# A nanobody against a fungal cullin neddylation protein

How does a binder meet a surface that is both oily and charged? At this site, leucines, isoleucines and methionines lie among acidic side chains, mostly on helices. Covering a nonpolar group is usually favorable, while taking water away from a charge has a cost. The target is the Defective in cullin neddylation protein from Xylariales, and the binder is a 118-residue nanobody.

Target sequence: MPPSTSQKALIDHFVARTGTDRKRAERLLKAAGWDLEASLRSNYPHSAGPSESSLKAQFESLRTSEDSADTMGADSTMSYLQQLGVSLDDASMFLGLQVLQAEKIGELSKERFVKSWKEANVEGDVTHQKNYIANKLRLMSTDPKIFRDVYRHAFVLGKEGEARAVTLEMAETFWQILFAAPGRPWVGSQTGINWLEQWLAFLTEKWTRTVSKDMWNQTYEFATKSIEDESLSFWSEDGAWPGVIDQFVAWYNEKRSATGAMEVDS

Starting nanobody: EVQLVESGGGLVQPGRSLTLSCAASGFTFEYTAMGWYRQAPGKQRELVAAIYKKETDYADSVKGRFTISRDNAKNSIYLQMNSLRPEDTALYYCARMLSLNSDALPVWGQGTQVTVSS

Computed backbone of the complex, before any changes:
């Protein structure tokens, strides 16, 4: 029999605590009569969290001679992300980097590696870590808080050097990755308006500046609302949106009014 | 899924010309930075040319000889290589880039071999 809603929640919790895969989590929970804490005591009795020394040893095994002593560079980071089961060309990459608390794309410090896995309470081995990532990726499709955190962390990843903003070109690439599956497609739920394409077209015509943190964060908030309300009735000029969002709405409404006027005339 | 398919490589004599092509799919091509990288045997991979919308950037070693271009209708980029030299011999990769100024985490094609020799 497939697990119930409450049983699925127990499986999720077990996977989050242990980093094991869902099939094993279900089997172990079934054997314990779906008693989460009893199952953990029987199968993971010393789960006080991963040892710092085991995480440091794992980091050293992932690091190469090309890396500095305390940092995985681009090649090592890419290899590790692939071992975690994320794709380098979709939003699962950003999920992996957010879980790892990476501060730059293509770089991962020993300090962040150890801290992130200790905070996630996941054992210092790739199998547990891969299962943790897979479960979190699955939850991202139904829990908007998970995706929002991934989205917001991407701004940190997109800053280059000492910059406090993201270049428009990098932001546009990140938006295309984040606003597509397994991220959240920025498509209207009512008639299927391709909002992402409209946004990118607008920026190409009207925007030459970098992308600030506020613009980045408010684009997510606007996108979320526009998916559910294609009329944009949630927006008003007095709604404290960044000026770029006000400009986008004006641009889109003008384009829509011109199309409507042309259809009426013909 | 991002797919990048290079073509147009071959054996050419020094001083001659060659055009590389790359067909792209799996992303919104028009708004994405694209580039050509190359890797000679025993050397590190290096950026040759990059393009984002109308902006281009070139490695110093190829400025004035190579031209990157794009055709958004065909989801393709090209590299026109003129006045080829033996040191241009390499495996040439098409890449989807995060920006013109970032080598972080590009997505690569399989590459096409260019060999310049008499």
């Amino acid at each position: 029999m497939p697990p119930s809603t409450s049983q699925k929640a127990l499986i999720d919790h077990f996977v989050a605590r242990t980093g094991t895969d869902r099939k094993r989590a279900e089997r172990l929970l079934k054997a314990a009569g779906w008693d989460l804490e009893a199952s953990l005591r029987s199968n993971y009795p010393h789960s006080a969290g991963p040892s710092e020394s085991s995480l440091k040893a794992q980091f050293e095994s992932l690091r190469t001679s090309e890396d500095s002593a305390d940092t995985m560079g681009a090649d090592s980071t890419m290899s590790y992300l692939q071992q975690l089961g994320v794709s380098l060309d979709d939003a699962s990459m950003f999920l992996g980097l957010q879980v790892l608390q990476a501060e730059k794309i293509g770089e991962l410090s020993k300090e962040r590696f150890v801290k992130s896995w200790k905070e996630a309470n996941v054992e210092g081995d790739v199998t547990h870590q891969k299962n943790y990532i897979a479960n979190k990726l699955r939850l991202m499709s139904t829990d908007p808080k998970i995706f929002r955190d991934v989205y917001r962390h991407a701004f940190v990843l997109g800053k280059e050097g000492e910059a406090r903003a993201v270049t428009l070109e990098m932001a546009e690439t990140f938006w295309q990755i984040l606003f597509a599956a397994p991220g959240r497609p920025w498509v209207g739920s009512q008639t299927g308006i391709n909002w992402l394409e409209q946004w990118l077209a607008f920026l190409t015509e009207k925007w030459t500046r970098t992308v600030s943190k506020d613009m980045w964060n408010q684009t997510y908030e606007f996108a979320t609302k526009s998916i559910e309300d294609e009329s944009l009735s949630f927006w008003s000029e007095d709604g404290a949106w960044p000026g770029v969002i006000d400009q986008f709405v004006a641009w889109y409404n003008e384009k829509r009014s011109a199309t409507g006027a042309m259809e009426v005339d013909s | 899924e991002v797919q990048l398919v290079e073509s147009g490589g071959g054996l050419v004599q020094p001083g001659r010309s060659l055009t590389l092509s790359c067909a792209a799919s799996g992303f919104t091509f028009e708004y994405t930075a694209m580039g050509w990288y190359r890797q000679a045997p025993g050397k590190q991979r290096e950026l040759v040319a990059a393009i984002y919308k109308k902006e281009t950037d070139y490695a110093d070693s190829v400025k004035g000889r190579f031209t990157i271009s794009r055709d958004n209708a065909k989801n393709s980029i090209y590299l026109q290589m003129n006045s080829l030299r033996p040191e241009d011999t390499a495996l040439y990769y098409c890449a989807r880039m995060l920006s013109l100024n970032s080598d972080a985490l590009p997505v690569w094609g399989q590459g096409t071999q260019v060999t310049v020799s008499s």

Every structure and binding effect here is inferred by computation, not observed. Each step makes one swap in the current lead, the best design so far, and is judged against it. Residues are numbered sequentially along each chain, without an antibody numbering scheme.

## The CDR3 loop

Is L98I, in the binder's CDR3, likely to gain or lose affinity? Likely neither, so L98 stays. Leucine rests against the target's I105 and F174, whereas isoleucine leans on M170, and both keep a backbone hydrogen bond to T173. Elsewhere, binder L105 picks up target M93, and binder S99 loses its hydrogen bond to target E169. The exchanges appear to balance.

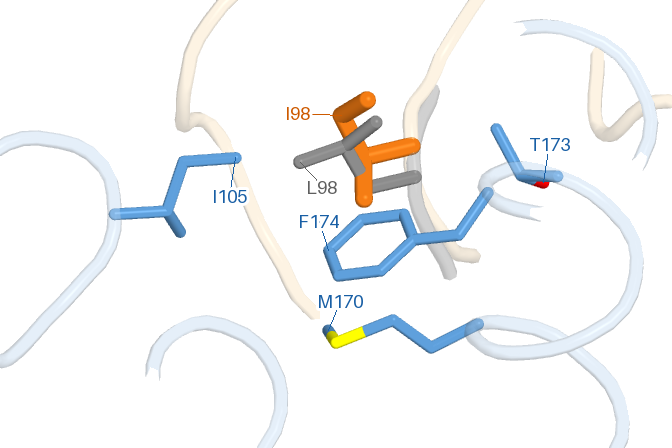
L98I beside target I105, M170, T173 and F174, with the old side chain gray, the new one orange and target residues blue. Dashes in these pictures mark polar contacts in a single prediction; a bond that most other predictions lack is treated as absent in the text.

Does the A104E variant bind less well than the current lead? Yes, far less well by prediction, and A104 is kept. This small CDR3 side chain sits against target I105, but with glutamate the nanobody has no reliable modelled placement. A larger, charged group plausibly fits badly on such a nonpolar surface.

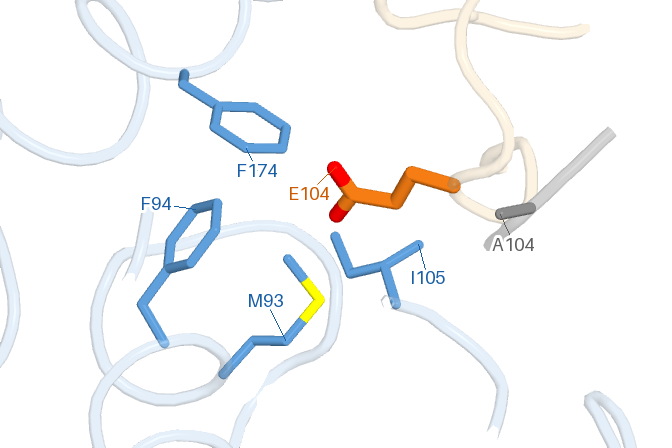
A104E laid onto the earlier design's pose, with target M93, F94, I105 and F174.

Does R96V, at the base of CDR3, help, hurt or do neither? It is predicted to hurt, so arginine stays. R96 only grazes target L88, D89, T173 and I177, and the valine variant cannot be positioned with confidence. Such faint contacts do not explain the loss.

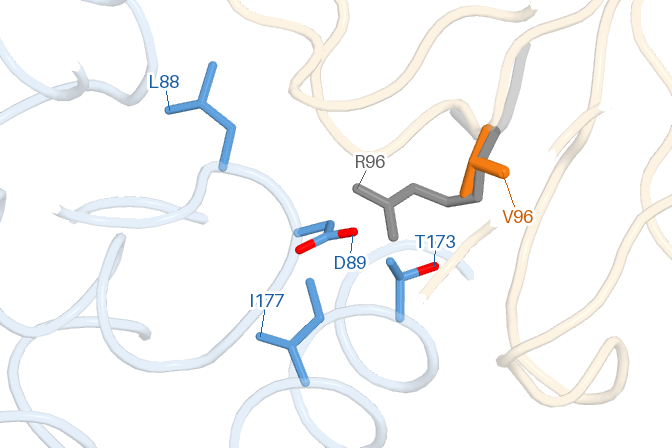
R96V laid onto the earlier design's pose, with target L88, D89, T173 and I177.

What word describes the predicted effect of L100R on binding? Improvement, and a large one, making this variant the current lead. At this CDR3 position, leucine lies against target E169 and makes a backbone hydrogen bond to it. Arginine does both and adds a salt bridge. Pairing the charges probably outweighs the hydrogen bond that binder S99 loses to the same glutamate.

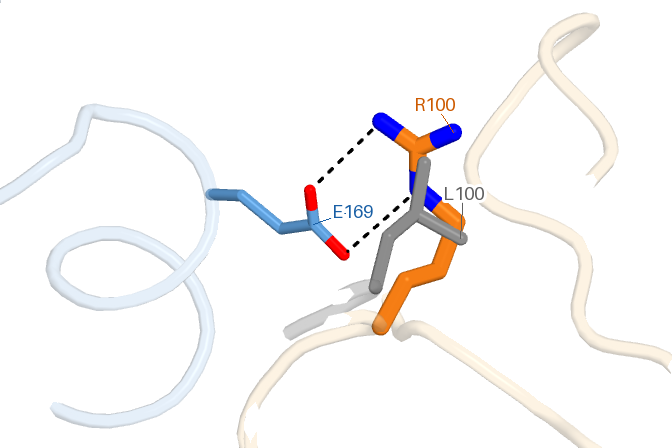
L100R beside target E169.

Should we expect L105F, further along CDR3, to gain or lose affinity? A gain is predicted, and F105 joins the current lead. Leucine touches target M78, M93 and I105, and phenylalanine extends that reach to T77, L81 and G106. The broad ring seems to cover this largely nonpolar patch more fully.

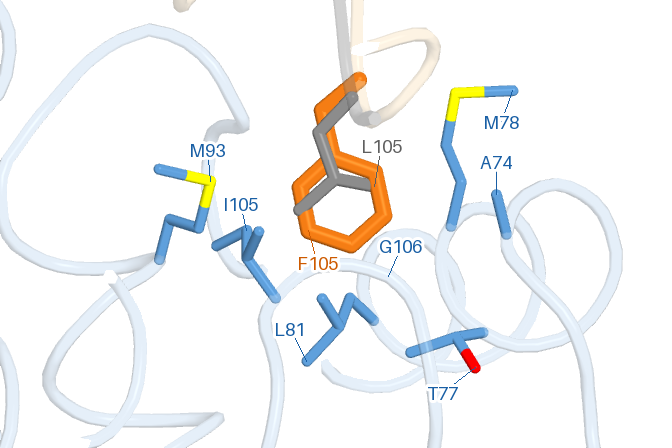
L105F among target A74, T77, M78, L81, M93, I105 and G106.

## Where CDR1 and CDR3 meet the target

Does T28V, in CDR1, weaken binding? No, the variant is predicted to bind about as well, and the current lead keeps T28. In that design, threonine only brushes target Q176 and E197, whereas valine settles against Q176. Binder F105 gains target A74, but binder Y31 loses its hydrogen bond and packing with target E197, perhaps cancelling any benefit.

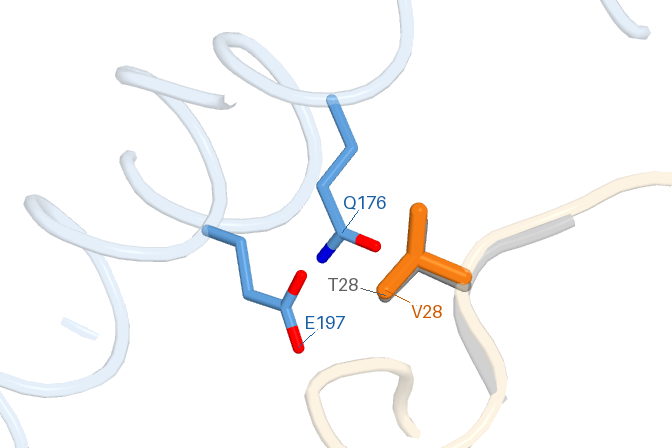
T28V beside target Q176 and E197.

Is R100T in CDR3 helpful, harmful or neutral? Harmful, by computation, so R100 remains. Threonine keeps the packing and backbone hydrogen bond with target E169, but offers a neutral hydrogen bond in place of the salt bridge, probably a poorer trade. Here too, binder F105 gains target A74 while binder Y31 lets go of target E197.

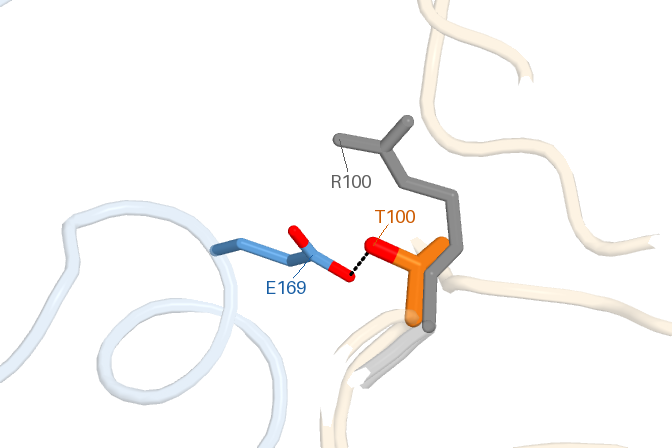
R100T beside target E169.

What is R100K expected to mean for binding? Decline, and the swap is dropped. Lysine is also positive, yet it retains only the backbone hydrogen bond to target E169, which suggests that arginine's reach and flat guanidinium group matter as well as its charge. The same shifts at binder F105 and Y31 recur, and binder K53 loses its packing against target T204.

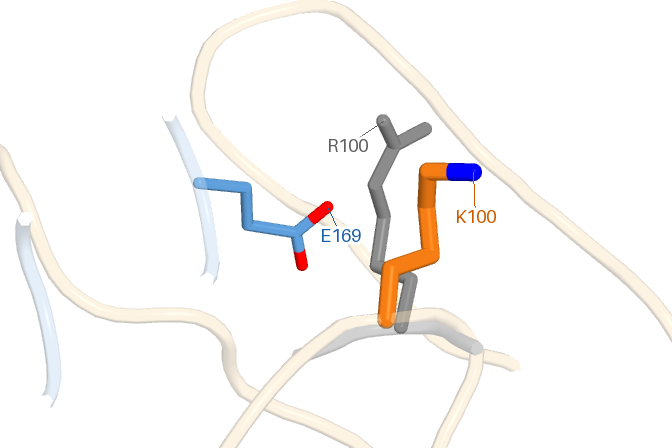
R100K beside target E169.

Is affinity likely to rise or fall with T28L in CDR1? It is predicted to rise, and L28 enters the current lead. Where threonine made only glancing contact, leucine lies against target Q176 and L196 and makes a backbone hydrogen bond to Q176. Binder Y31 again loses target E197. Reaching the nonpolar L196, which valine did not do, may help tip the balance.

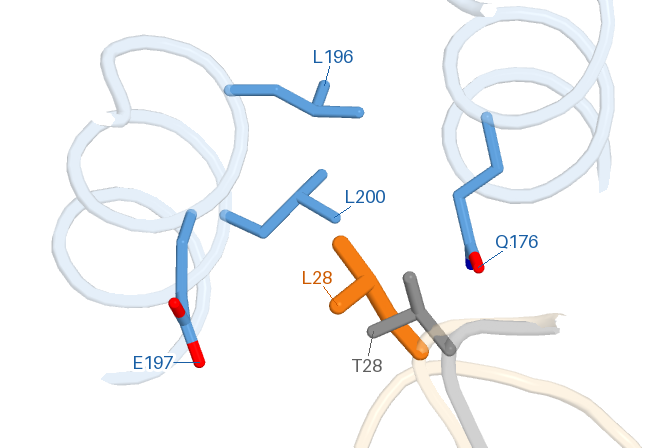
T28L with target Q176, L196, E197 and L200.

Does the R96D variant bind less well than the current lead? Yes, the predicted loss is large, and R96 stays in CDR3. Arginine's light contacts give way to a complex with no dependable arrangement. Aspartate might repel target D89, but neutral valine also hurt, so arginine may contribute something of its own, such as longer-range attraction or support for the loop.

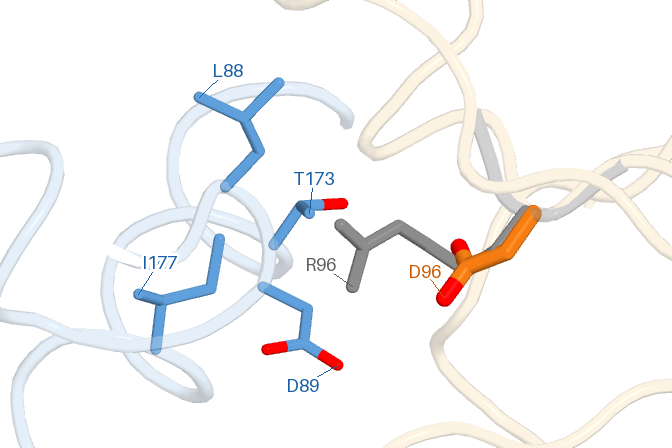
R96D laid onto the earlier design's pose, with target L88, D89, T173 and I177.

How would you rate L28Y in CDR1: help, harm or neither? Neither, in the prediction, so L28 is kept. Tyrosine preserves leucine's contacts, spreads onto target E197 and L200, and hydrogen-bonds to N194, while binder Y31 gains target T204. These extra contacts bring no clear advantage, and they do not tell us why.

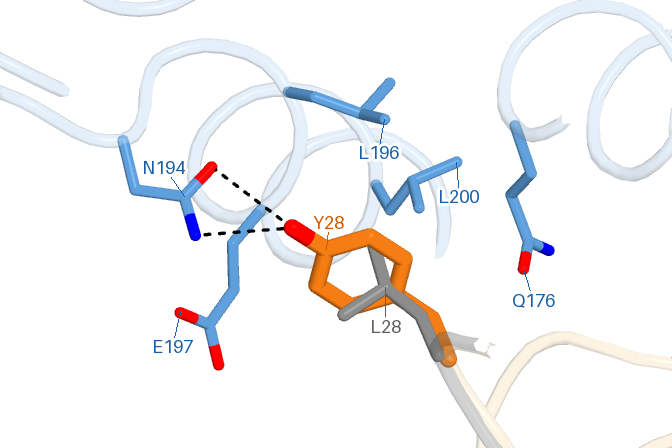
L28Y with target Q176, N194, L196, E197 and L200.

Which word fits R100L, a return to the starting residue in CDR3? Decline is the prediction, so arginine is retained. Leucine keeps the backbone hydrogen bond and packing with target E169 but cannot form the salt bridge. A new contact between binder V107 and target D89 apparently does not make up for it.

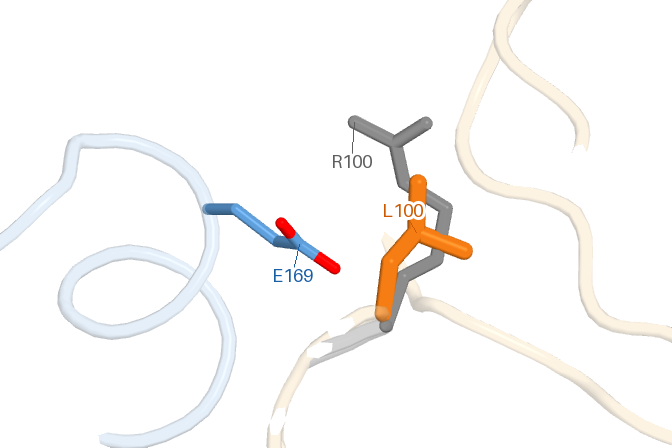
R100L beside target E169.

## CDR2 and the other binding loops

Is Y52L, in CDR2, likely to gain or lose affinity? It is expected to lose, and Y52 stays. Both side chains lie against target E169, but only tyrosine has a hydroxyl to hydrogen-bond with E172. Losing that bond is the probable cost, even though binder Y31 gains a backbone hydrogen bond to target Q176 and binder V107 meets target D89.

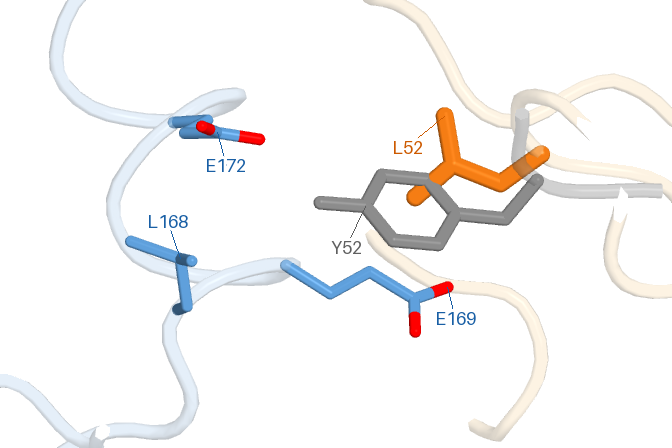
Y52L with target L168, E169 and E172.

Does R96E in CDR3 leave binding weaker than in the current lead? Yes, far weaker as modelled, so the swap is set aside. Arginine at least skims the target, while glutamate makes no lasting contact. Binder V2 also loses its packing against target D89, as does binder L98 against target F174. As with aspartate, a negative charge near D89 may unsettle the surrounding interface.

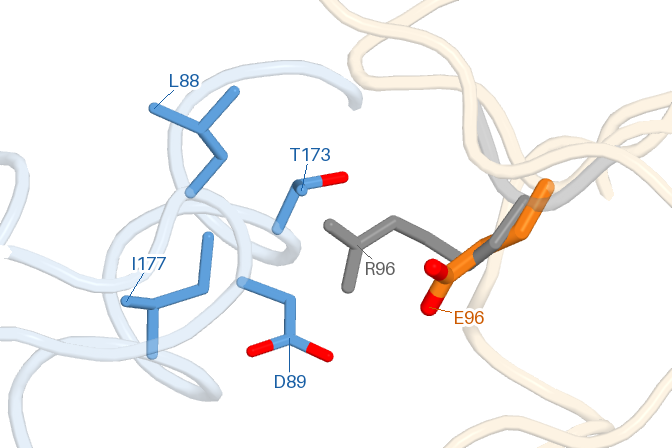
R96E with target L88, D89, T173 and I177.

Does K53N in CDR2 help, hurt or leave things level? Predicted binding stays level, and the current lead keeps K53. Lysine forms a salt bridge with target E172 and both hydrogen-bonds to and rests against T204. Asparagine scarcely reaches T204, though binder Y31 now touches it. That may compensate, or this salt bridge may simply be worth little.

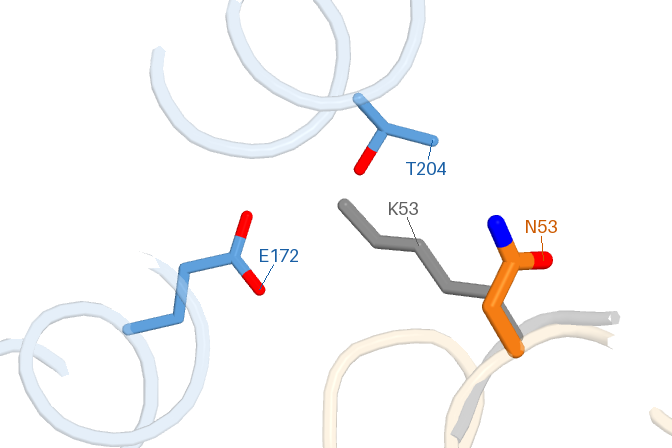
K53N beside target E172 and T204.

What verdict sums up the computed effect of R100G in CDR3? Decline, so R100 is kept. Without a side chain, glycine holds only the backbone hydrogen bond to target E169. Every alternative tried here lacks the salt bridge and ranks below arginine, which points to that pairing as the source of its advantage.

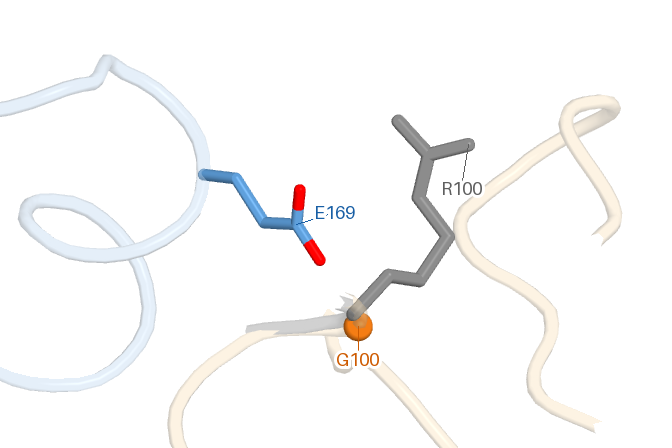
R100G beside target E169.

Would F27Y, in CDR1, gain or lose affinity? Predicted affinity holds, and F27 stays. Either ring only just touches target Q176, so the added hydroxyl seems to have little to do. Binder V107 gains contact with target D89, without evident benefit.

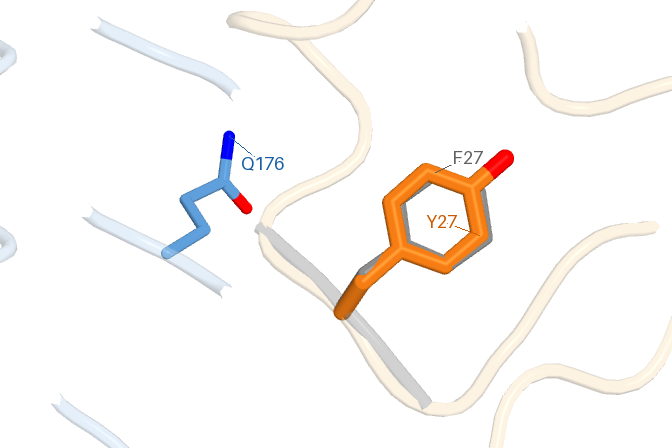
F27Y beside target Q176.

## The interface as a whole

The best design of the series carries T28L, L100R and L105F. It is predicted to bind far better than the start, and its interface is modelled with confidence.

Final nanobody: EVQLVESGGGLVQPGRSLTLSCAASGFLFEYTAMGWYRQAPGKQRELVAAIYKKETDYADSVKGRFTISRDNAKNSIYLQMNSLRPEDTALYYCARMLSRNSDAFPVWGQGTQVTVSS

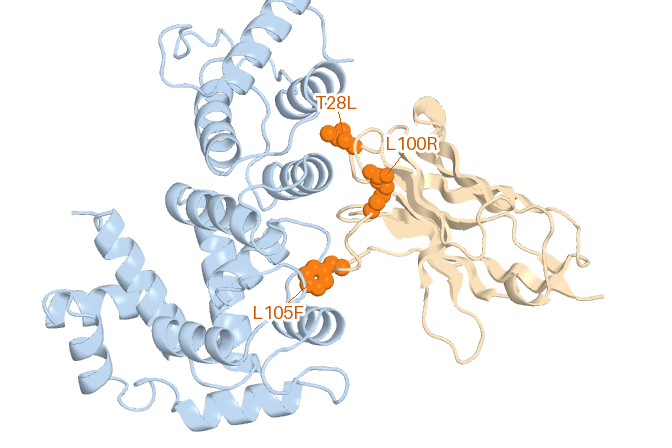
The whole final complex, with the target pale blue, the binder pale orange and the side chains that differ from the start as orange spheres.

So what does this target want from a binder? On its nonpolar surface, the predictions favor phenylalanine at binder position 105 against the patch around target M78 and M93, a small alanine at 104, and leucine or isoleucine at 98. At binder position 28, they favor a side chain long enough to reach target L196, with leucine and tyrosine about equal.

Along the acidic surface, they favor arginine at binder position 100 for target E169 and tyrosine at 52 for target E172. They also favor keeping binder R96, however faint its contacts look, whereas K53N and F27Y are tolerated. Binder V2, Y31, T32 and S99 make contacts too, but their preferences are untested.

What should a design avoid? By these predictions, the costliest choices are an acidic residue at binder position 96 and glutamate at 104, followed by valine at 96, leucine at 52 and the replacements tried for R100, including the equally positive lysine.